Target, a dynein light chain from Opisthorchiidae: MSEETQQRAVVKSAVMSEEMLNEAIYISADVVKKHKKQKKIAEEVKKAMDKKYGPTWHCVVGKDYGSFVTFDAKNLLFFYLDDQAILLFKRG

Starting binder, a 123-residue nanobody: QVQLVESGGGLVQAGGSLRLSCAASGRTSSIDVMAWFRQAPGKEREFVAAVRRGGLEVYADSVKGRFTISRDNAKNTVFLQMNSLKPEDTAVYYCAATRAGSRPGLQSGWEYWGQGTQVTVSS

In silico complex, binder last:
């Protein structure tokens, strides 16, 4: 299973602790292996982050988009996982 | 106990290519993530790329599209193919690794380090 699928992540913007950043990427990679619909990916990544780090996380998944959001200090990550742009941030 | 040895560094003109290798020896069956870092004079060491045993690759944006990390699990060796090199890529490149179950960040939490190999990109 894992050897057949090669995933590549590129960190575009991160205002986030090193350990949380790494965990968010691994969480996202696992979710993308299990789900193909972008909304479901966003839902599952947000849920996992809420569970591990507390609420309130928000996640946007798409192929190509601009974004500008207000976020709680040190809780923003924007990265590509293959062709999927994933924005993850905590607010509220 | 794991030991990491880098090789492949050198002097190259801008636009050129180099391929770095890092061979792991010792108790290598527990290694999950292998990575490359670099440190330029007067700067802090920075993350370049990492690859998990399961194949997930992670890159810094500054090297996207120019560098490719790859791994031979049977030989416990990680490679960094560096294309379109720029003078700002000049640095000592370090191999790093961590075990399964460890939680490394991009800059911290890495258990094993190599001695480094110098890459110099002349303009």
């Amino acid at each position: 299973m894992s050897e057949e699928t090669q995933q590549r992540a590129v960190v575009k913007s991160a205002v986030m602790s090193e350990e949380m950043l790494n965990e968010a990427i691994y969480i996202s990679a696992d979710v993308v292996k299990k789900h193909k619909k972008q909304k479901k990916i966003a839902e599952e990544v947000k849920k996992a982050m809420d569970k591990k780090y507390g609420p309130t996380w928000h996640c946007v998944v798409g192929k190509d988009y601009g974004s500008f959001v207000t976020f709680d200090a040190k809780n923003l990550l924007f990265f590509y996982l293959d062709d999927q742009a994933i924005l993850l941030f905590k607010r509220g | 106990q794991v030991q990491l040895v880098e090789s492949g560094g050198g002097l190259v003109q801008a636009g050129g290519s180099l391929r770095l290798s890092c061979a792991a020896s010792g108790r290598t069956s527990s290694i999950d993530v292998m990575a490359w870092f670099r440190q330029a004079p007067g700067k802090e060491r920075e993350f370049v790329a990492a690859v998990r045993r399961g194949g997930l690759e992670v890159y810094a944006d500054s090297v996207k599209g120019r560098f490719t990390i790859s791994r031979d699990n049977a030989k416990n060796t990680v490679f960094l193919q560096m294309n379109s090199l720029k003078p700002e890529d000049t640095a000592v490149y370090y191999c790093a690794a961590t075990r399964a179950g460890s939680r490394p960040g991009l800059q911290s939490g890495w258990e094993y380090w190599g001695q480094g190999t110098q890459v110099t990109v002349s303009s």

The site comprised a target loop and strand (Gln6 to Lys12) and a neighbouring helix (including Glu18, Leu21, Asn22 and Tyr26). The binder's CDR2 paired backbone to backbone with the strand, while CDR3 met the helix. Numbering is sequential along each chain and follows no antibody scheme. All structures, and all gains, losses and ties in binding, were computed rather than measured.

## Design 1: Glu57→Leu

Binder Glu57, in CDR2, hydrogen-bonded to target Gln6 and formed a salt bridge with target Arg8. The predicted effect of leucine on binding, judged against the starting binder, was an improvement, making this the current lead. Leu57 gave up both polar links but kept the packing and backbone pairing. Binder Arg52 and Arg53 gained hydrogen bonds to target Asn22 and Tyr26, respectively, suggesting that CDR2 sat better against the helix.

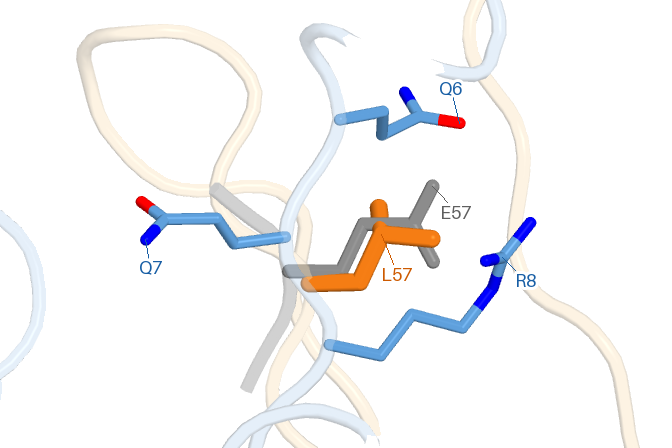
Glu57→Leu, with the old side chain gray, the new one orange, and target Gln6, Gln7 and Arg8 blue. These views use one predicted model apiece and draw its polar contacts as dashes; the text goes by what most predictions agree on, which may be fewer bonds.

## Design 2: Tyr59→Val/Gly105→Tyr

Binder Tyr59 paired with the backbone of target Ala9 and Val11, while Gly105 in CDR3 grazed target Glu18. For this variant, predicted affinity declined from the current lead. Tyr105 packed against target Glu18 and Glu19, but the bond to Val11 and the helix contacts of binder Arg52 and Arg53 disappeared, probably outweighing that gain.

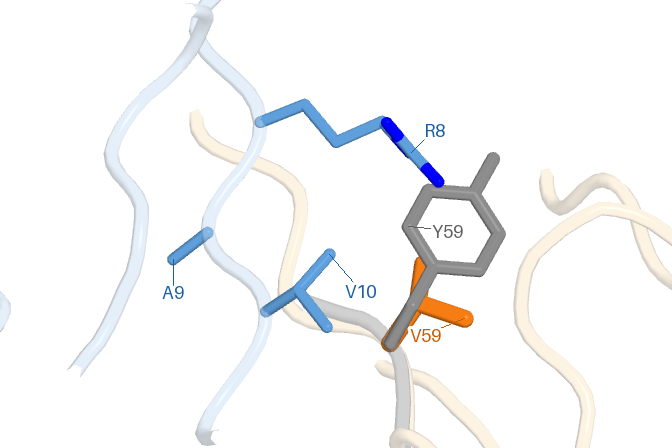
Tyr59→Val beside target Arg8, Ala9 and Val10.

## Design 3: Gly55→Arg/Gly105→Arg

Binder Gly55 lightly contacted target Gln6 and Gln7, as Gly105 did target Glu18. The pair of replacements came out behind the current lead in predicted binding. Arg55 paired with the Gln7 backbone, but Arg105 found no stable partner and the binder shifted. One or both glycine sites may accommodate bulk poorly.

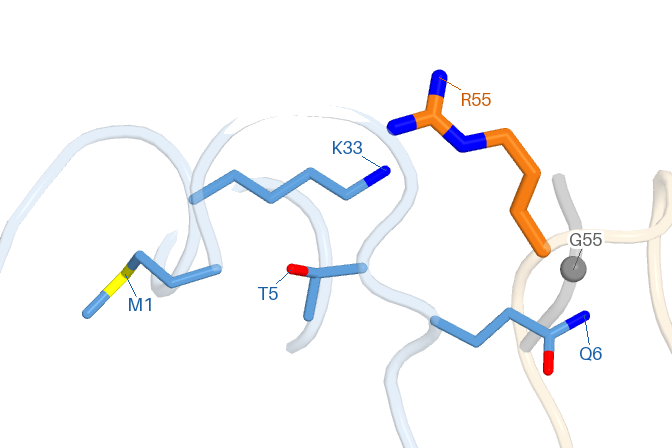
Gly55→Arg with target Met1, Thr5, Gln6 and Lys33.

## Design 4: Arg52→Ala/Leu57→Phe

Binder Arg52 bonded to target Asn22 and lay against Tyr26; Leu57 rested on target Gln6 and Arg8. With both replaced, predicted binding went down sharply. Ala52 hardly reached Tyr26, and Phe57 lost the Arg8 packing. Shortening the arginine plausibly removed a helix anchor, although neither replacement was tested alone.

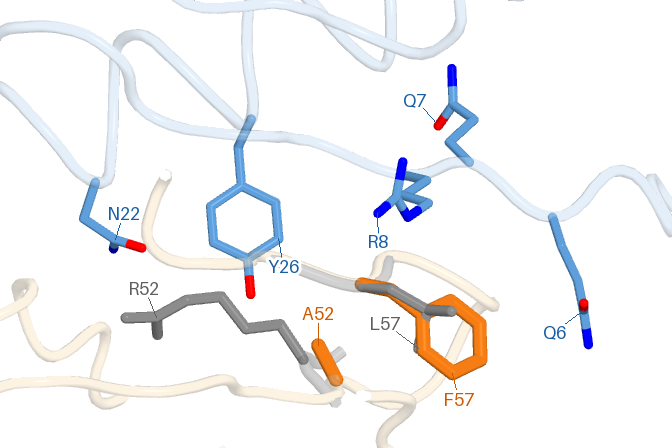
Arg52→Ala/Leu57→Phe with target Gln6, Arg8, Asn22 and Tyr26.

## Design 5: Arg103→Leu/Leu106→Tyr

In CDR3, Arg103 formed a salt bridge with target Glu23, and Leu106 contacted target Val11 and Leu21. Once both replacements were introduced, the nanobody became a much weaker predicted binder. Leu103 lay against target Glu19 and Glu23, while Tyr106 packed against target Glu18 instead of the hydrophobic patch, which may not fit a large ring.

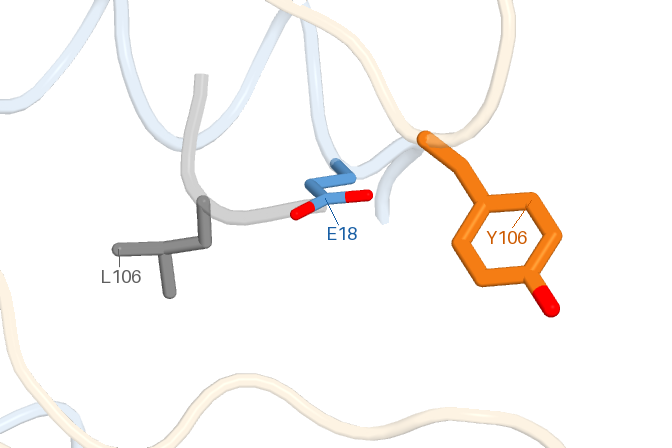
Leu106→Tyr near target Glu18, with the old binder overlaid on the new pose.

## Design 6: Gly54→Ser/Pro104→Ile

Binder Gly54 had no lasting target contact, and Pro104 brushed target Asn22. The computed effect on binding, relative to the current lead, was a reduction. Ser54 stayed unengaged, while Ile104 gained packing and a backbone bond with Asn22. Binder Arg53 and Leu106 lost their backbone bonds to the helix, suggesting less favourable loop shapes.

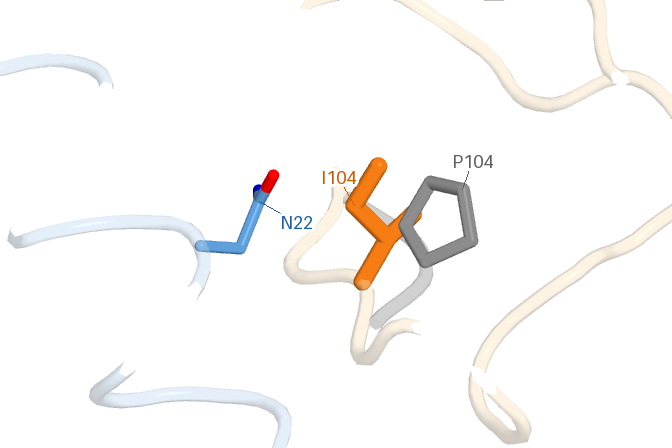
Pro104→Ile beside target Asn22.

## Design 7: Pro104→Ser

Binder Pro104, in marginal contact with target Asn22, was next replaced alone. Modelled affinity declined for this variant. Ser104 held no contact, and the binder repositioned, bringing framework Phe37 and Arg45 to target Glu18 while losing its Arg52 and Arg53 hydrogen bonds. Proline's rigidity probably helped shape CDR3.

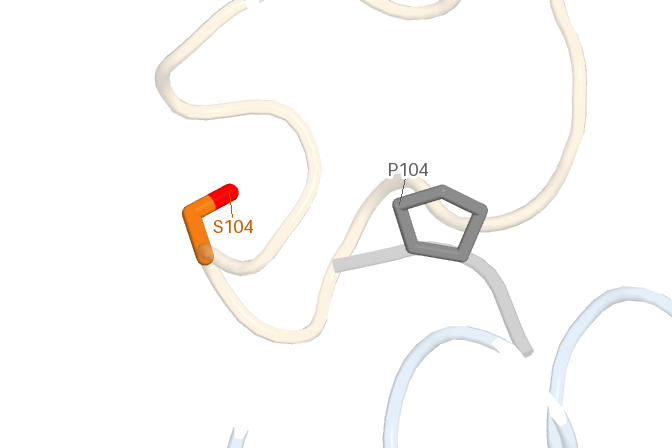
Pro104→Ser, with the old binder overlaid on the new pose and no target residue close enough to draw.

## Design 8: Val33→Glu/Arg103→Ser

Val33, in CDR1, made no consistent contact, whereas binder Arg103 paired with the charge of target Glu23. This design came out ahead in predicted binding and became the current lead. Glu33 only skimmed target Tyr26, and Ser103 lost the salt bridge, so the contacts did not explain the gain.

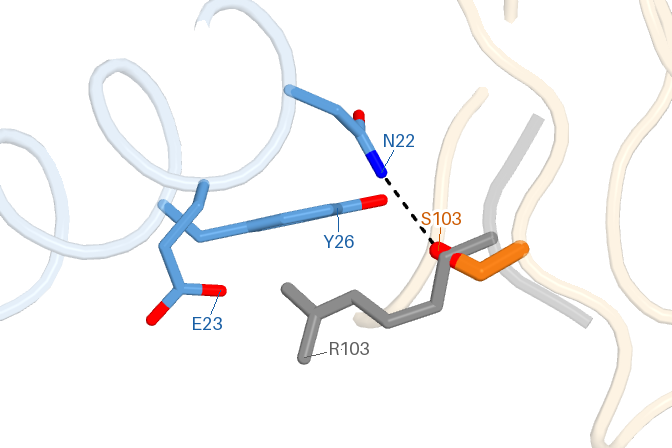
Arg103→Ser with target Asn22, Glu23 and Tyr26.

## Design 9: Tyr59→Trp

Binder Tyr59 held backbone bonds to target Ala9 and Val11. With tryptophan there, computed binding went down. Trp59 kept both bonds and packed against target Arg8 and Val10, leaving no evident reason for the decline.

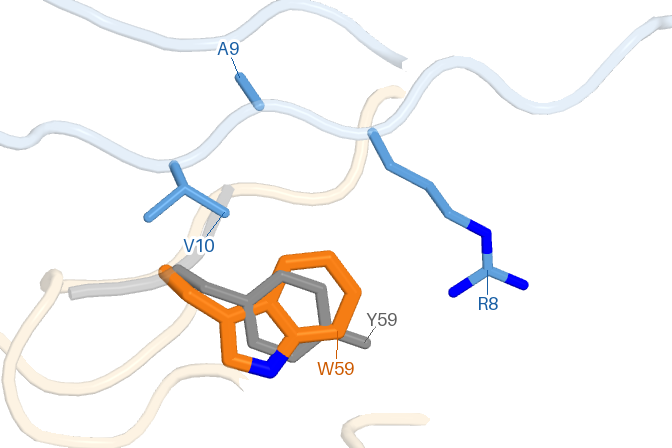
Tyr59→Trp beside target Arg8, Ala9 and Val10.

## Design 10: Leu57→Met/Ser103→Arg

Binder Leu57 leaned on target Gln6, and Ser103 had no steady partner. After both replacements, the nanobody was predicted to be a weaker binder. Met57 packed against target Arg8 instead, and the restored Arg103 merely grazed the helix, without its former salt bridge. Loss of the bond between binder Arg53 and target Tyr26 may have contributed.

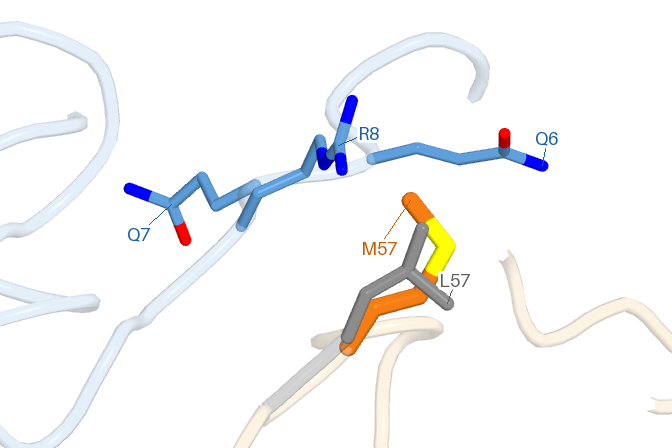
Leu57→Met beside target Gln6, Gln7 and Arg8.

## Design 11: Gln107→Tyr

Gln107, in CDR3, met target Glu18 through packing and a backbone hydrogen bond. The predicted effect of tyrosine was neutral, and the current lead was retained. Tyr107 preserved both interactions and reached target Leu21, an addition that apparently counted for little by itself.

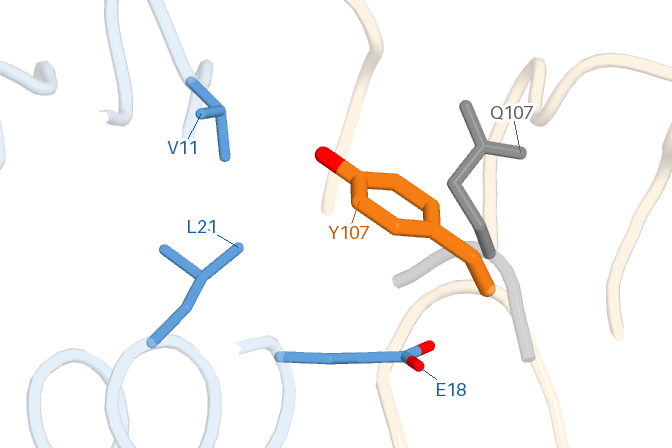
Gln107→Tyr with target Val11, Glu18 and Leu21.

## Design 12: Leu56→Val/Leu57→Asn

Binder Leu56 spanned target Gln7 and Tyr26, and Leu57 contacted target Gln6. For this variant, expected affinity declined steeply. Backbone pairing survived, but Val56 no longer packed against Tyr26, nor Asn57 against Gln6. Pairing alone seemed insufficient without longer hydrophobic side chains around it.

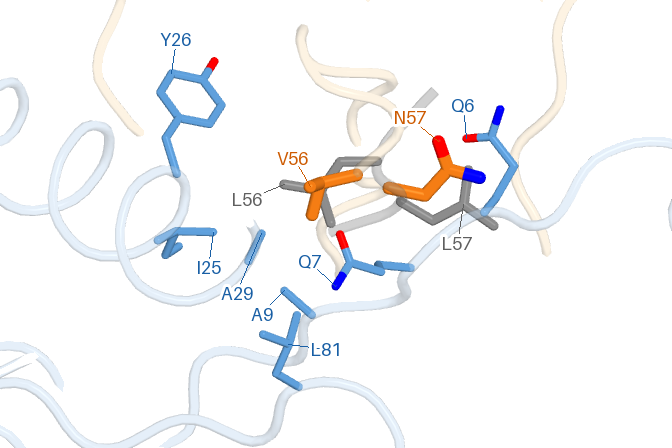
Leu56→Val/Leu57→Asn with target Gln6, Gln7, Ala9 and Tyr26.

## Design 13: Glu33→Leu/Leu106→Val

Binder Glu33 lay at the edge of target Tyr26; Leu106 touched target Leu21 and bonded through its backbone to target Glu18. The prediction placed this design far behind the current lead. Leu33 was unengaged, Val106 only brushed target Glu19, and the binder shifted. Both loops probably lost support from the helix, though their shares could not be separated.

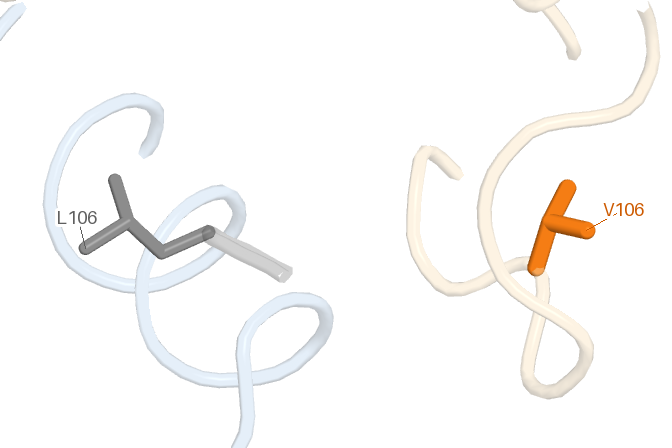
Leu106→Val, with the old binder overlaid on the new pose and no target residue within drawing range.

## Design 14: Leu56→Val/Ser103→Phe

Binder Leu56 bridged target Gln7 and Tyr26, while Ser103 lacked a stable contact. With these replacements, modelled binding fell substantially. Val56 made only glancing contacts, and Phe103 scarcely reached target Glu19. A second large loss involving Val56 suggested that leucine's reach mattered, although valine was never tested alone.

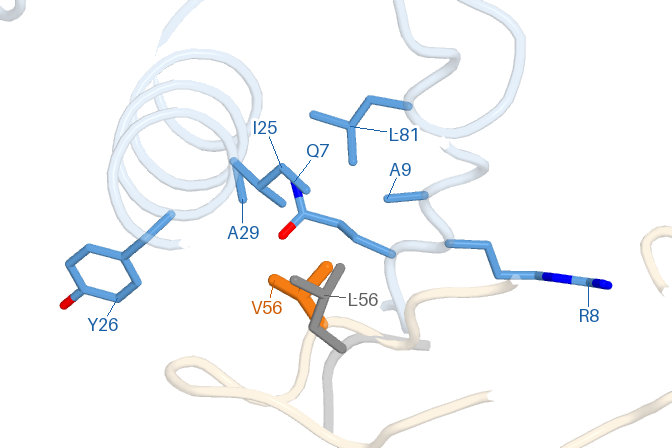
Leu56→Val among target Gln7, Ala9, Ile25, Tyr26, Ala29 and Leu81.

## Design 15: Thr98→Ala/Gln107→Tyr

Thr98, in CDR3, had no persistent target contact, and binder Gln107 engaged target Glu18. Once both were replaced, the nanobody became a tighter predicted binder and the current lead. Tyr107 again reached target Leu21, while binder Leu106 released it and Ala98 remained off the interface. Because Tyr107 alone had been neutral, Ala98 probably helped indirectly, perhaps by letting CDR3 settle around the tyrosine.

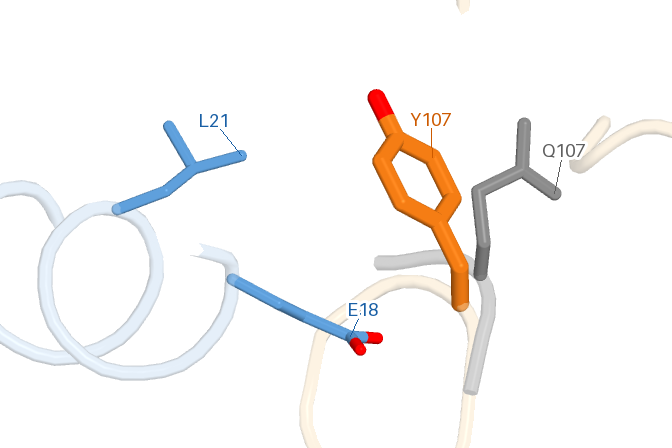
Gln107→Tyr beside target Glu18 and Leu21.

## Design 16: Ser108→Thr

Binder Ser108 hydrogen-bonded to target Glu18 through both backbone and side chain. Threonine came out level with the current lead in predicted binding and was not adopted. It kept both bonds and added packing against Glu18, consistent with the shared hydroxyl mattering more than the extra methyl group.

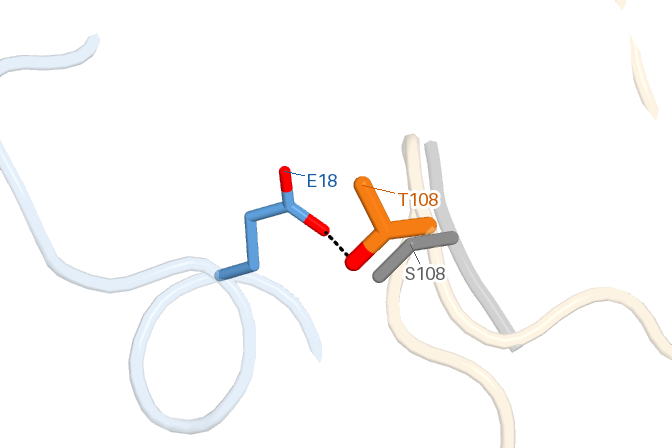
Ser108→Thr beside target Glu18.

## Design 17: Glu33→Ala

In the current lead, binder Glu33 now hydrogen-bonded to target Tyr26. With alanine in its place, computed binding went down. Ala33 made no lasting contact, and binder Ser108 lost its side-chain bond to target Glu18. Glutamate's ability to accept a hydrogen bond from tyrosine was probably useful.

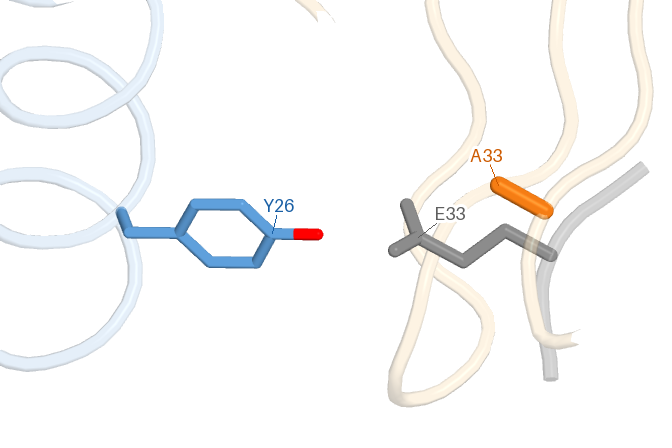
Glu33→Ala near target Tyr26.

## Final design and target preferences

Design 15 was the best overall, carrying Val33→Glu/Glu57→Leu/Thr98→Ala/Arg103→Ser/Gln107→Tyr. Its predicted binding was far better than the starting binder's, and its interface was modelled with confidence.

Final sequence: QVQLVESGGGLVQAGGSLRLSCAASGRTSSIDEMAWFRQAPGKEREFVAAVRRGGLLVYADSVKGRFTISRDNAKNTVFLQMNSLKPEDTAVYYCAAARAGSSPGLYSGWEYWGQGTQVTVSS

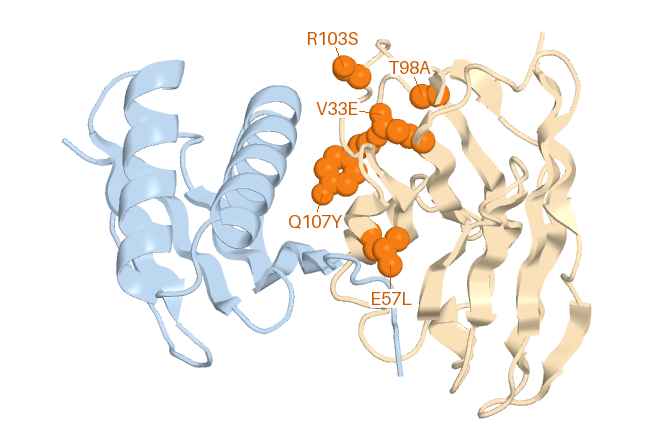
The final complex, with the target pale blue, the binder pale orange and the replaced side chains as orange spheres.

Along the target strand, the predictions favoured backbone pairing through binder positions 57 and 59, with leucines at 56 and 57 and tyrosine at 59. At target Asn22 and Tyr26, they favoured hydrogen bonds from binder Arg52, Glu33 and the Arg53 backbone. Around target Glu18 and Leu21, the preferred CDR3 offered backbone bonds from positions 106 to 108, with leucine at 106, tyrosine at 107 (alongside Ala98) and a small hydroxyl side chain at 108.

The predictions disfavoured replacing binder Pro104 with serine, enlarging Tyr59 to tryptophan or trimming Glu33 to alanine. Paired replacements also argued, less directly, against shortening binder Arg52 or Leu56, exchanging Leu106, or adding bulk at Gly105. The starting salt bridges at binder positions 57 and 103 were dispensable, and extra contacts alone did not ensure better predicted binding.